# Side-chain preferences at the interface of a minibinder with an archaeal Nmd3 domain protein

The target is an Nmd3 N-terminal domain-containing protein from a Candidatus Woesearchaeota archaeon.

Target sequence: MKEGIYSNEGYFEAKLQIRPADKKIIDYALSEITKRKNVFIAKEVKLKTGIDFYITSYRFAVSLARNMKRKFGGEIKISRQLYTQHYLTSKLVYRITVLYRVKKQPL

Starting minibinder: DEEDEDDYEGTEYVVQVRDINGNVIYQFDFKIISFDGSYITYTVNFSSAYGNTKDFTATTSEDEFEEAMDEIVRYFVEKYQ

Here is the predicted structure of the unmutated complex.
Amino acid sequence: MKEGIYSNEGYFEAKLQIRPADKKIIDYALSEITKRKNVFIAKEVKLKTGIDFYITSYRFAVSLARNMKRKFGGEIKISRQLYTQHYLTSKLVYRITVLYRVKKQPL
Amino acid sequence: DEEDEDDYEGTEYVVQVRDINGNVIYQFDFKIISFDGSYITYTVNFSSAYGNTKDFTATTSEDEFEEAMDEIVRYFVEKYQ
């Protein structure tokens, strides 16, 4: 059993963005991270518009986003940032954001 | 736990290649339009800050999709730099 959901390390593979700030969806995401062995939150950033989880596993971040889409609907967008100073001299190294956006229906 | 059932349709991948000042000089939009259990079909929209654009559709195996995106990015950046 995993003792904690958070790591005190700076290591992470992807930022998972959940938009908007919806307690039910955020609680689901935390529950799913808690269940997954060897996956941790390195950092979280709370915003008025949602929450960002810096997750130690890119593959899990994508899988979780797909689960949220299946369960709650919405859209997934995966963004990768590459800077030209690194592009020619090394393996492509991306800064990766997985955005999950649920659309709330008005009345 | 194991991975969920693959739900690729509608997923967008955006790759932005930036200069040292952080300006986007190349952008790629990969949009998955179908997955048949083995092969992913997707659109690619390339644009540059210099006015170049390309749009096309490609199909690759699920296992090779992420490397295929990397190969496309390298090809167009090299061609249009």

All structures and binding outcomes described here are computed, and none comes from an experiment.

## The N-terminal loop and first strand

The first variant carries E5→Y + V15→I. Binder E5, in the N-terminal loop, grazes target R70, while V15, in the first strand, rests against target R80. The pair is predicted to be tolerated, and the starting design remains the reference, the best design so far. Y5 finds no lasting partner and I15 keeps the R80 contact, so the interface changes little.

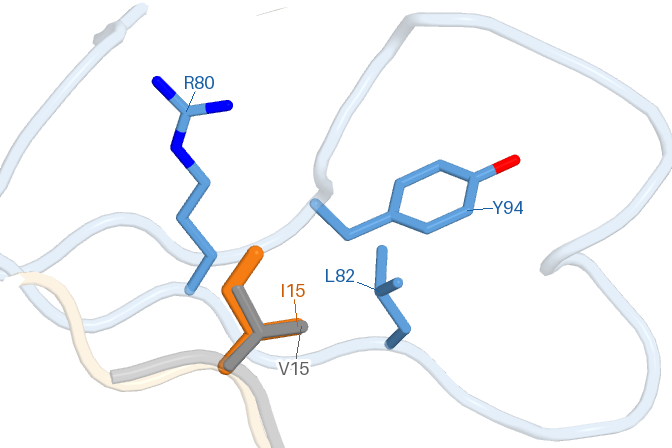
V15→I beside target R80, L82 and Y94, with the old side chain in gray, the new one in orange and target residues in blue. These views use one predicted model apiece and draw its polar contacts as dashes; only those that persist from model to model count as bonds in the text.

In D6→S + T11→I, the binder's loop residue D6 only brushes target R66, and strand residue T11 lightly touches target I76 and I78. This variant ranks far better and becomes the reference. S6 makes no persistent contact, whereas I11 lies against target R66 and I76. Replacing a hydroxyl with hydrocarbon plausibly suits the isoleucine and the aliphatic stem of the arginine, although the two mutations are not tested separately.

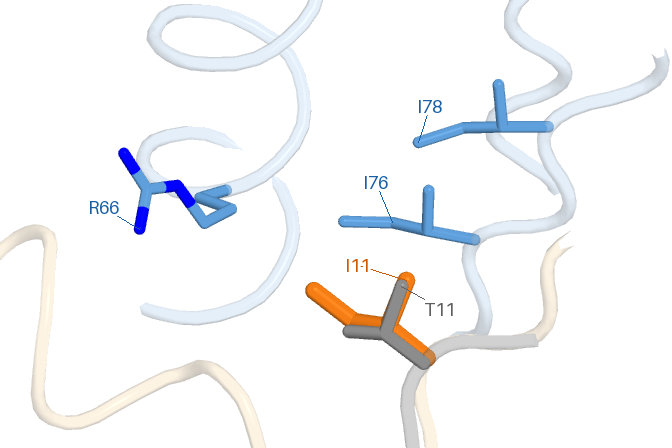
T11→I with target R66, I76 and I78.

D4→N + Y8→N alters binder D4, which has no stable partner, and Y8, which both leans on target R66 and hydrogen-bonds to it. The modelled interface deteriorates, and the variant is set aside. N4 remains unengaged, and N8 keeps a hydrogen bond but loses the packing. Binder I11 also leaves R66, and binder D70 loses its salt bridge to target R80. The aromatic ring may offer R66 a surface that a small amide cannot.

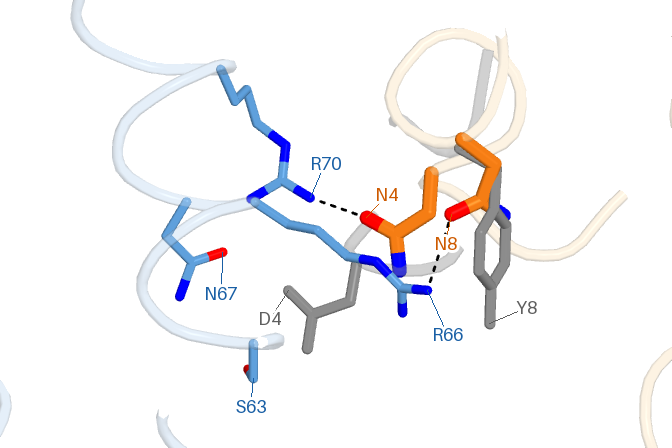
Y8→N + D4→N near target S63, R66, N67 and R70.

The next variant, D7→Y + V17→F, puts aromatic rings in place of binder D7, which lies against target R70, and V17, which contacts target L82. It is predicted to impair binding severely and is dropped. No reliable bound arrangement emerges, so there are no new contacts to inspect. Losing an acid near the target's arginines could contribute, as could crowding at L82.

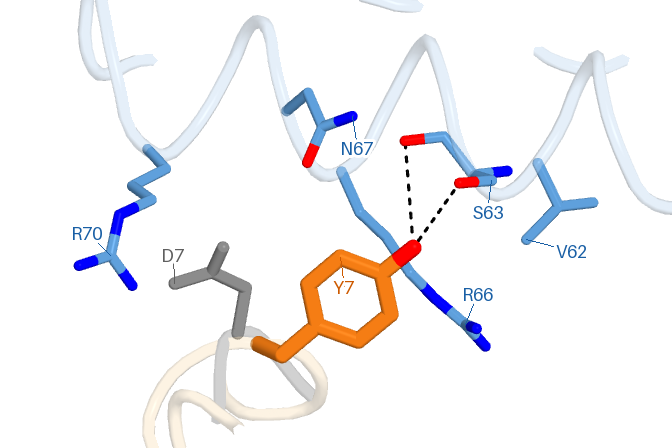
D7→Y with target V62, S63, R66, N67 and R70.

## The helix and the strand pairing

D70→F + R74→D changes the binder's helix. Binder D70 forms a salt bridge with target R80, touches L92 and Y94, and hydrogen-bonds to Y94. Binder R74 contacts target L92 and hydrogen-bonds to the backbone of S90. The pair is predicted to be highly damaging and is not kept. The binder's placement becomes uncertain, perhaps because phenylalanine cannot pair with the charge of R80 and aspartate has neither the reach nor the hydrogen-bond donors of arginine.

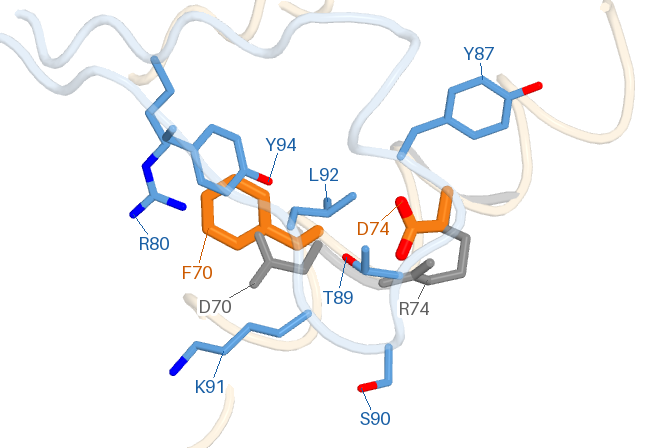
D70→F + R74→D, laid onto the reference pose, with target R80, Y87, S90, L92 and Y94.

Q16→T + I25→L involves the binder's first and second strands. Q16 pairs through its backbone with target R80 and L82, and also contacts and hydrogen-bonds to target Q81, while I25 has no consistent contact. The result ranks better and is adopted as the reference. T16 retains the backbone pairing and touches Q81 without the hydrogen bond, and L25 just reaches target T84. Threonine's preference for β-strands may steady the paired segment, but the gain belongs to the two mutations together.

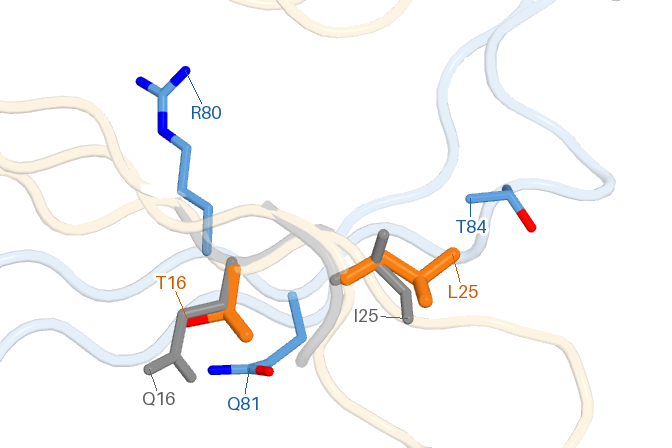
Q16→T + I25→L with target R80, Q81 and T84.

Binder Y13 rests on target I78, and helix residue M69 makes slight contact with target R80. Changing them through Y13→W + M69→E is expected to reduce affinity sharply, so the reference stands. The complex cannot be modelled with confidence. The larger indole may fit poorly beside I78, or a charge replacing methionine may unsettle the binder's own packing.

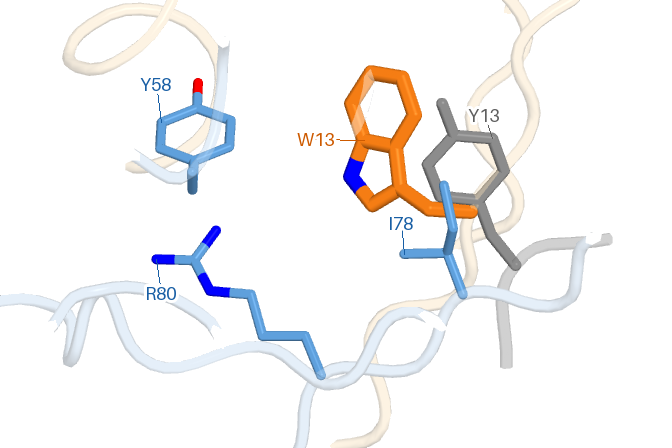
Y13→W with target Y58, I78 and R80.

## Side chains along the strand and its flanks

E5→R + I11→V reverses the charge of binder E5, now skimming target R66, and shortens I11, which contacts target R66 and I76. The ranking is essentially unchanged, and the reference is retained. R5 has no regular partner, and V11 touches only I76. This suggests that a nonpolar contact with I76 matters more at position 11 than reaching R66.

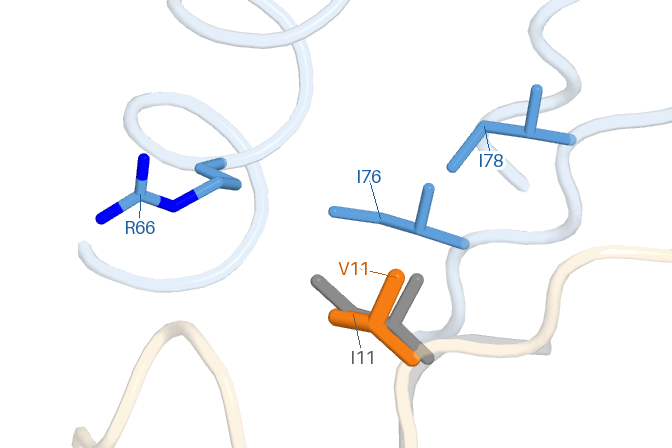
I11→V with target R66, I76 and I78.

In E12→L + V15→I, binder E12 makes backbone hydrogen bonds with target I76 and I78 and lies along K77, while V15 contacts target R80. The modelled interface improves, and this variant becomes the reference. L12 preserves the contacts of the glutamate, and I15 now reaches target L82 as well as R80. Leucine may suit the hydrocarbon portion of K77, where no salt bridge was evident. Since V15→I brought no gain alongside E5→Y, L12 is a plausible contributor, though the backgrounds differ.

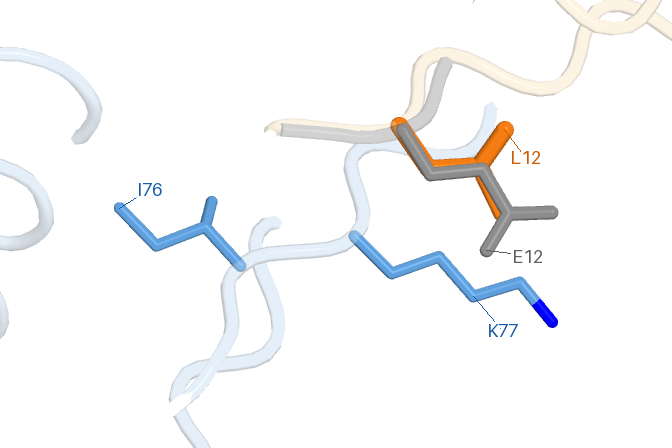
E12→L with target I76 and K77.

D7→Y + V77→I acts on the binder's loop and helix. In the current reference, D7 lies against target R66 and forms salt bridges with R66 and R70, while binder V77 touches target Y87. The variant ranks worse and is discarded. Y7 contacts R70 without the salt bridges, I77 loses Y87, and binder S6 gives up a backbone hydrogen bond to target K69. The loop probably benefits from an acid here, although the lost helix contact may also count.

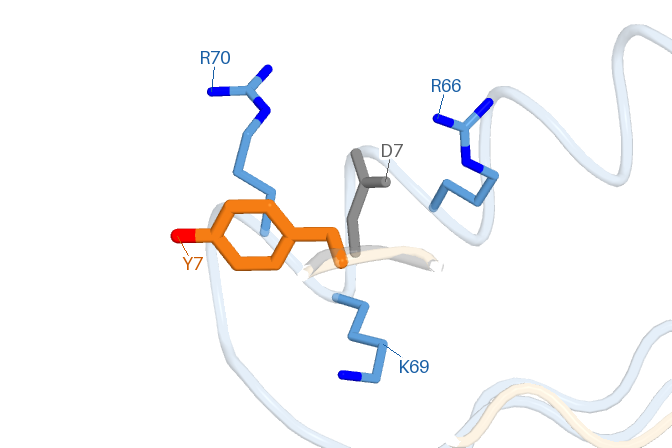
D7→Y with target R66, K69 and R70.

E9→D + L25→V shortens two binder residues: E9, whose backbone hydrogen-bonds to target K69, and L25, at the fringe of target T84. It is predicted to impair binding and is not carried forward. D9 keeps the backbone bond, and V25 slips out of contact. Such small differences do not clearly explain the result.

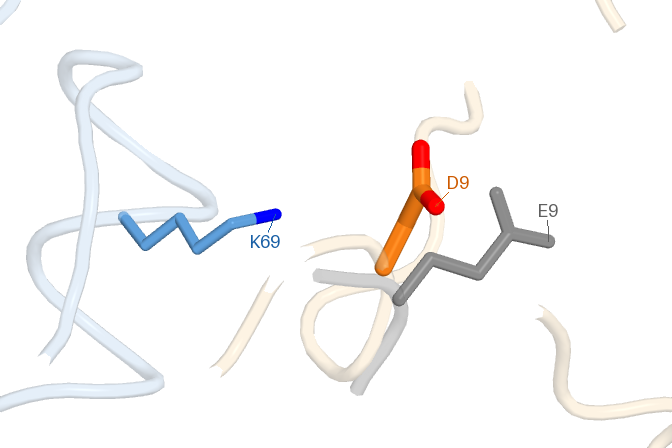
E9→D with target K69.

L12→D + K54→F replaces binder L12, which pairs with target I76 and I78 and lies along K77, and K54, a fourth-strand residue with no lasting target contact. The modelled interface deteriorates greatly, leaving the reference in place. D12 keeps the backbone bonds but loses K77, and F54 stays unengaged. Binder D7 and I11 both lose target R66, while I11 gains target I78 and binder D70 gains target Y94. Charge alone is an unlikely cause, since glutamate served here earlier. Aspartate's short reach and poor strand propensity are likelier, though an effect of F54 cannot be excluded.

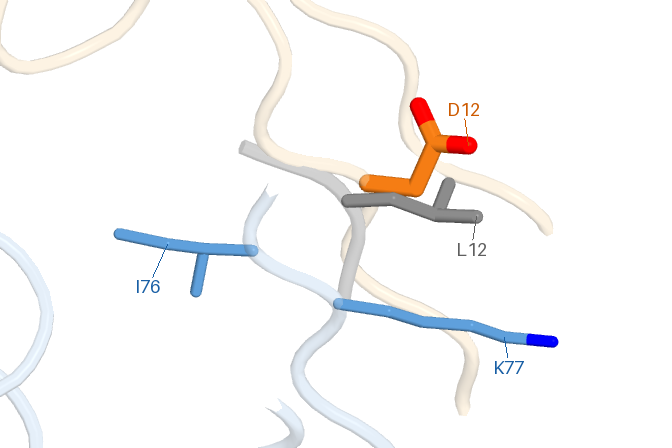
L12→D with target I76 and K77.

D7→M + R74→Y removes the binder acid that bridges target R66 and R70, along with the helix arginine that now contacts target L88. The combination is expected to reduce affinity and is rejected. M7 still touches R66 but cannot form salt bridges, and Y74 has no stable partner. The result again fits a preference for negative charge at position 7, without isolating it.

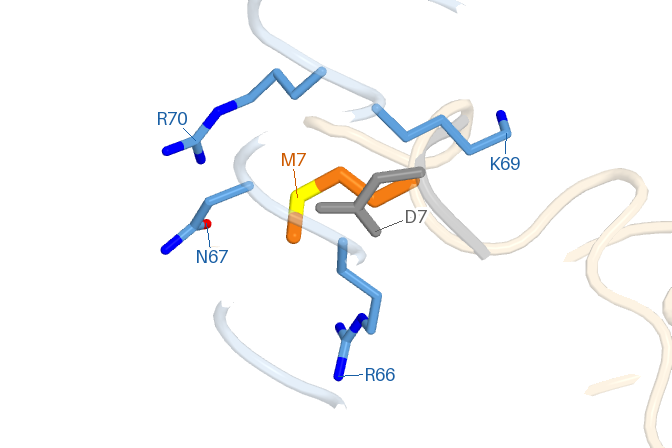
D7→M with target R66, N67, K69 and R70.

L12→D + T16→P alters two binder residues in the strand pairing. L12 bonds to the backbone of target I76 and I78 and contacts K77, and T16 bonds to the backbone of target R80 and L82. This variant ranks far worse and is abandoned. It yields no dependable binding geometry. Proline lacks the amide hydrogen that strand pairing uses, which probably compounds the drawbacks of aspartate at position 12.

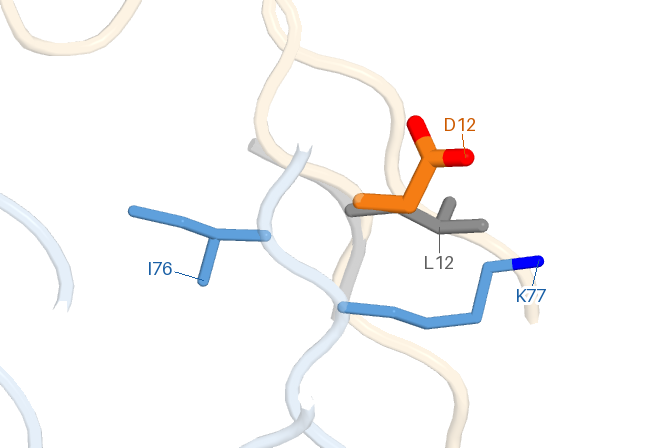
L12→D, from the variant that also carries T16→P, with target I76 and K77.

## Contacts around target R80 to L88, and back to the loop

I15→L + Q81→I changes binder I15, which contacts target R80 and L82, and the binder's own terminal Q81, which has no regular target partner. The pair is predicted to be damaging and is left behind. L15 keeps R80 but exchanges L82 for target Y94, while I81 remains unengaged. Position 15 may prefer a β-branched side chain, as both valine and isoleucine have served there.

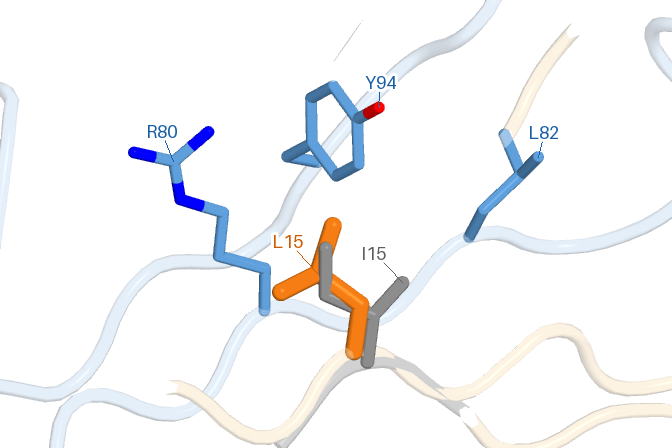
I15→L with target R80, L82 and Y94.

In R18→V + R74→F, binder R18 hydrogen-bonds to target Q81, contacts Y83 and pairs with the backbone of L82 and T84, while binder R74 touches target L88. Predicted binding is about the same, and the reference does not change. V18 preserves the pairing and lies against Q81 and Y83. F74 contacts target Y87 and makes a backbone hydrogen bond to it. Nonpolar contacts apparently can stand in for those of the arginines.

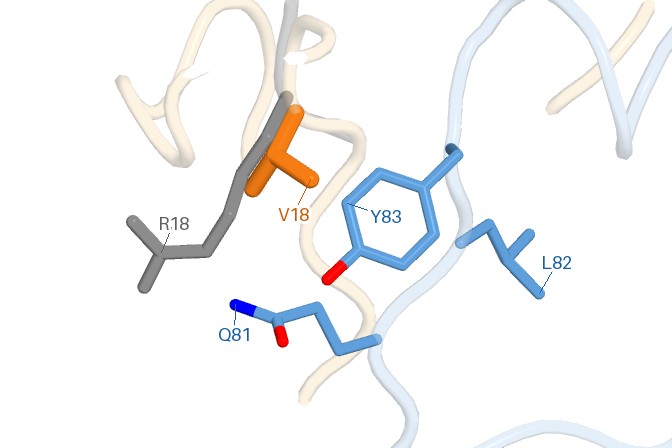
R18→V with target Q81, L82 and Y83.

Y8→E + I11→H replaces the two binder residues that meet target R66 with a ring and a hydrocarbon chain, the latter also touching target I76. The variant is predicted to impair binding heavily and is not retained. No trustworthy complex is obtained. Although glutamate could in principle pair with R66, the result suggests that this patch needs nonpolar coverage.

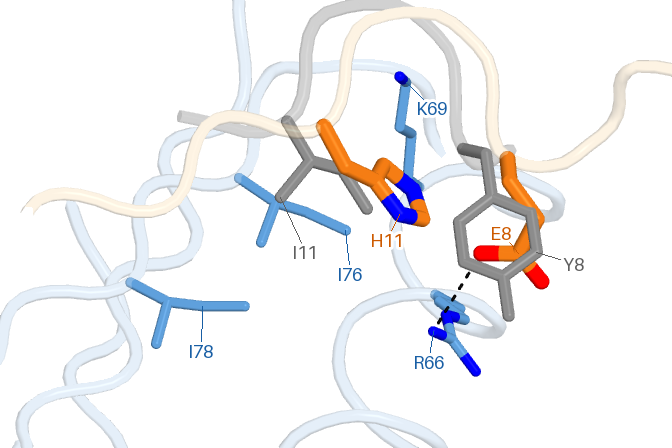
I11→H + Y8→E with target R66, K69, I76 and I78.

R18→W + L25→I revisits binder R18, with its contacts to target Q81 through T84, and L25, which brushes T84. The mutations are predicted to be tolerated, with no gain to displace the reference. W18 keeps the backbone bonds and rests on Q81 and Y83, and I25 touches T84 as lightly as leucine did. Position 18 seems to contribute mainly through its backbone.

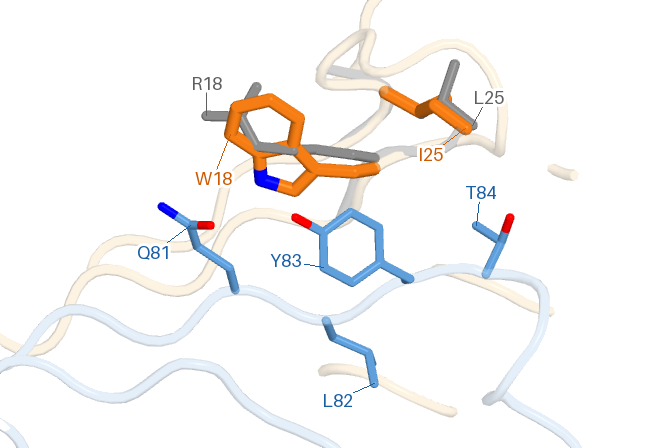
R18→W + L25→I with target Q81, L82, Y83 and T84.

## What the predictions favor

The best design carries D6→S + T11→I + E12→L + V15→I + Q16→T + I25→L. It ranks far better than the starting design, and its interface is modelled with confidence.

Final minibinder: DEEDESDYEGILYVITVRDINGNVLYQFDFKIISFDGSYITYTVNFSSAYGNTKDFTATTSEDEFEEAMDEIVRYFVEKYQ

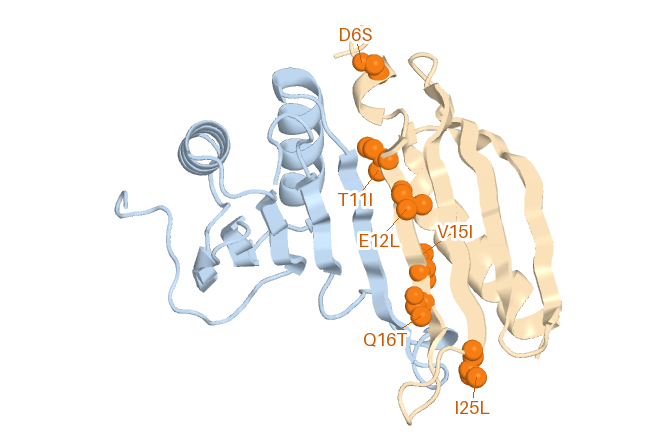
The final complex, with the target in pale blue, the binder in pale orange and side chains that differ from the start as orange spheres.

The predictions favor a binder strand that pairs with the target from I76 to T84, through backbone bonds at binder positions 12, 14, 16 and 18. Its preferred side chains are isoleucine or valine at 11 against target I76, leucine at 12 along K77, isoleucine at 15 against R80 and L82, and threonine at 16. Binder Y13 and V17 are best left in place against target I78 and L82, whereas position 18 accepts arginine, valine or tryptophan.

On one flank, the models favor an acid at binder position 7 for target R66 and R70, and tyrosine at 8 against R66. On the other, the best design keeps helix acids E66 and D70 paired with target R80, and binder V77 against target Y87. Binder position 5 appears permissive.

Because mutations came in pairs, the cautions are inferences. The predictions argue against aspartate or proline in the paired strand, bulkier residues at 13 and 17, polar replacements at 8 and 11, and removal of the acids at binder positions 7 and 70.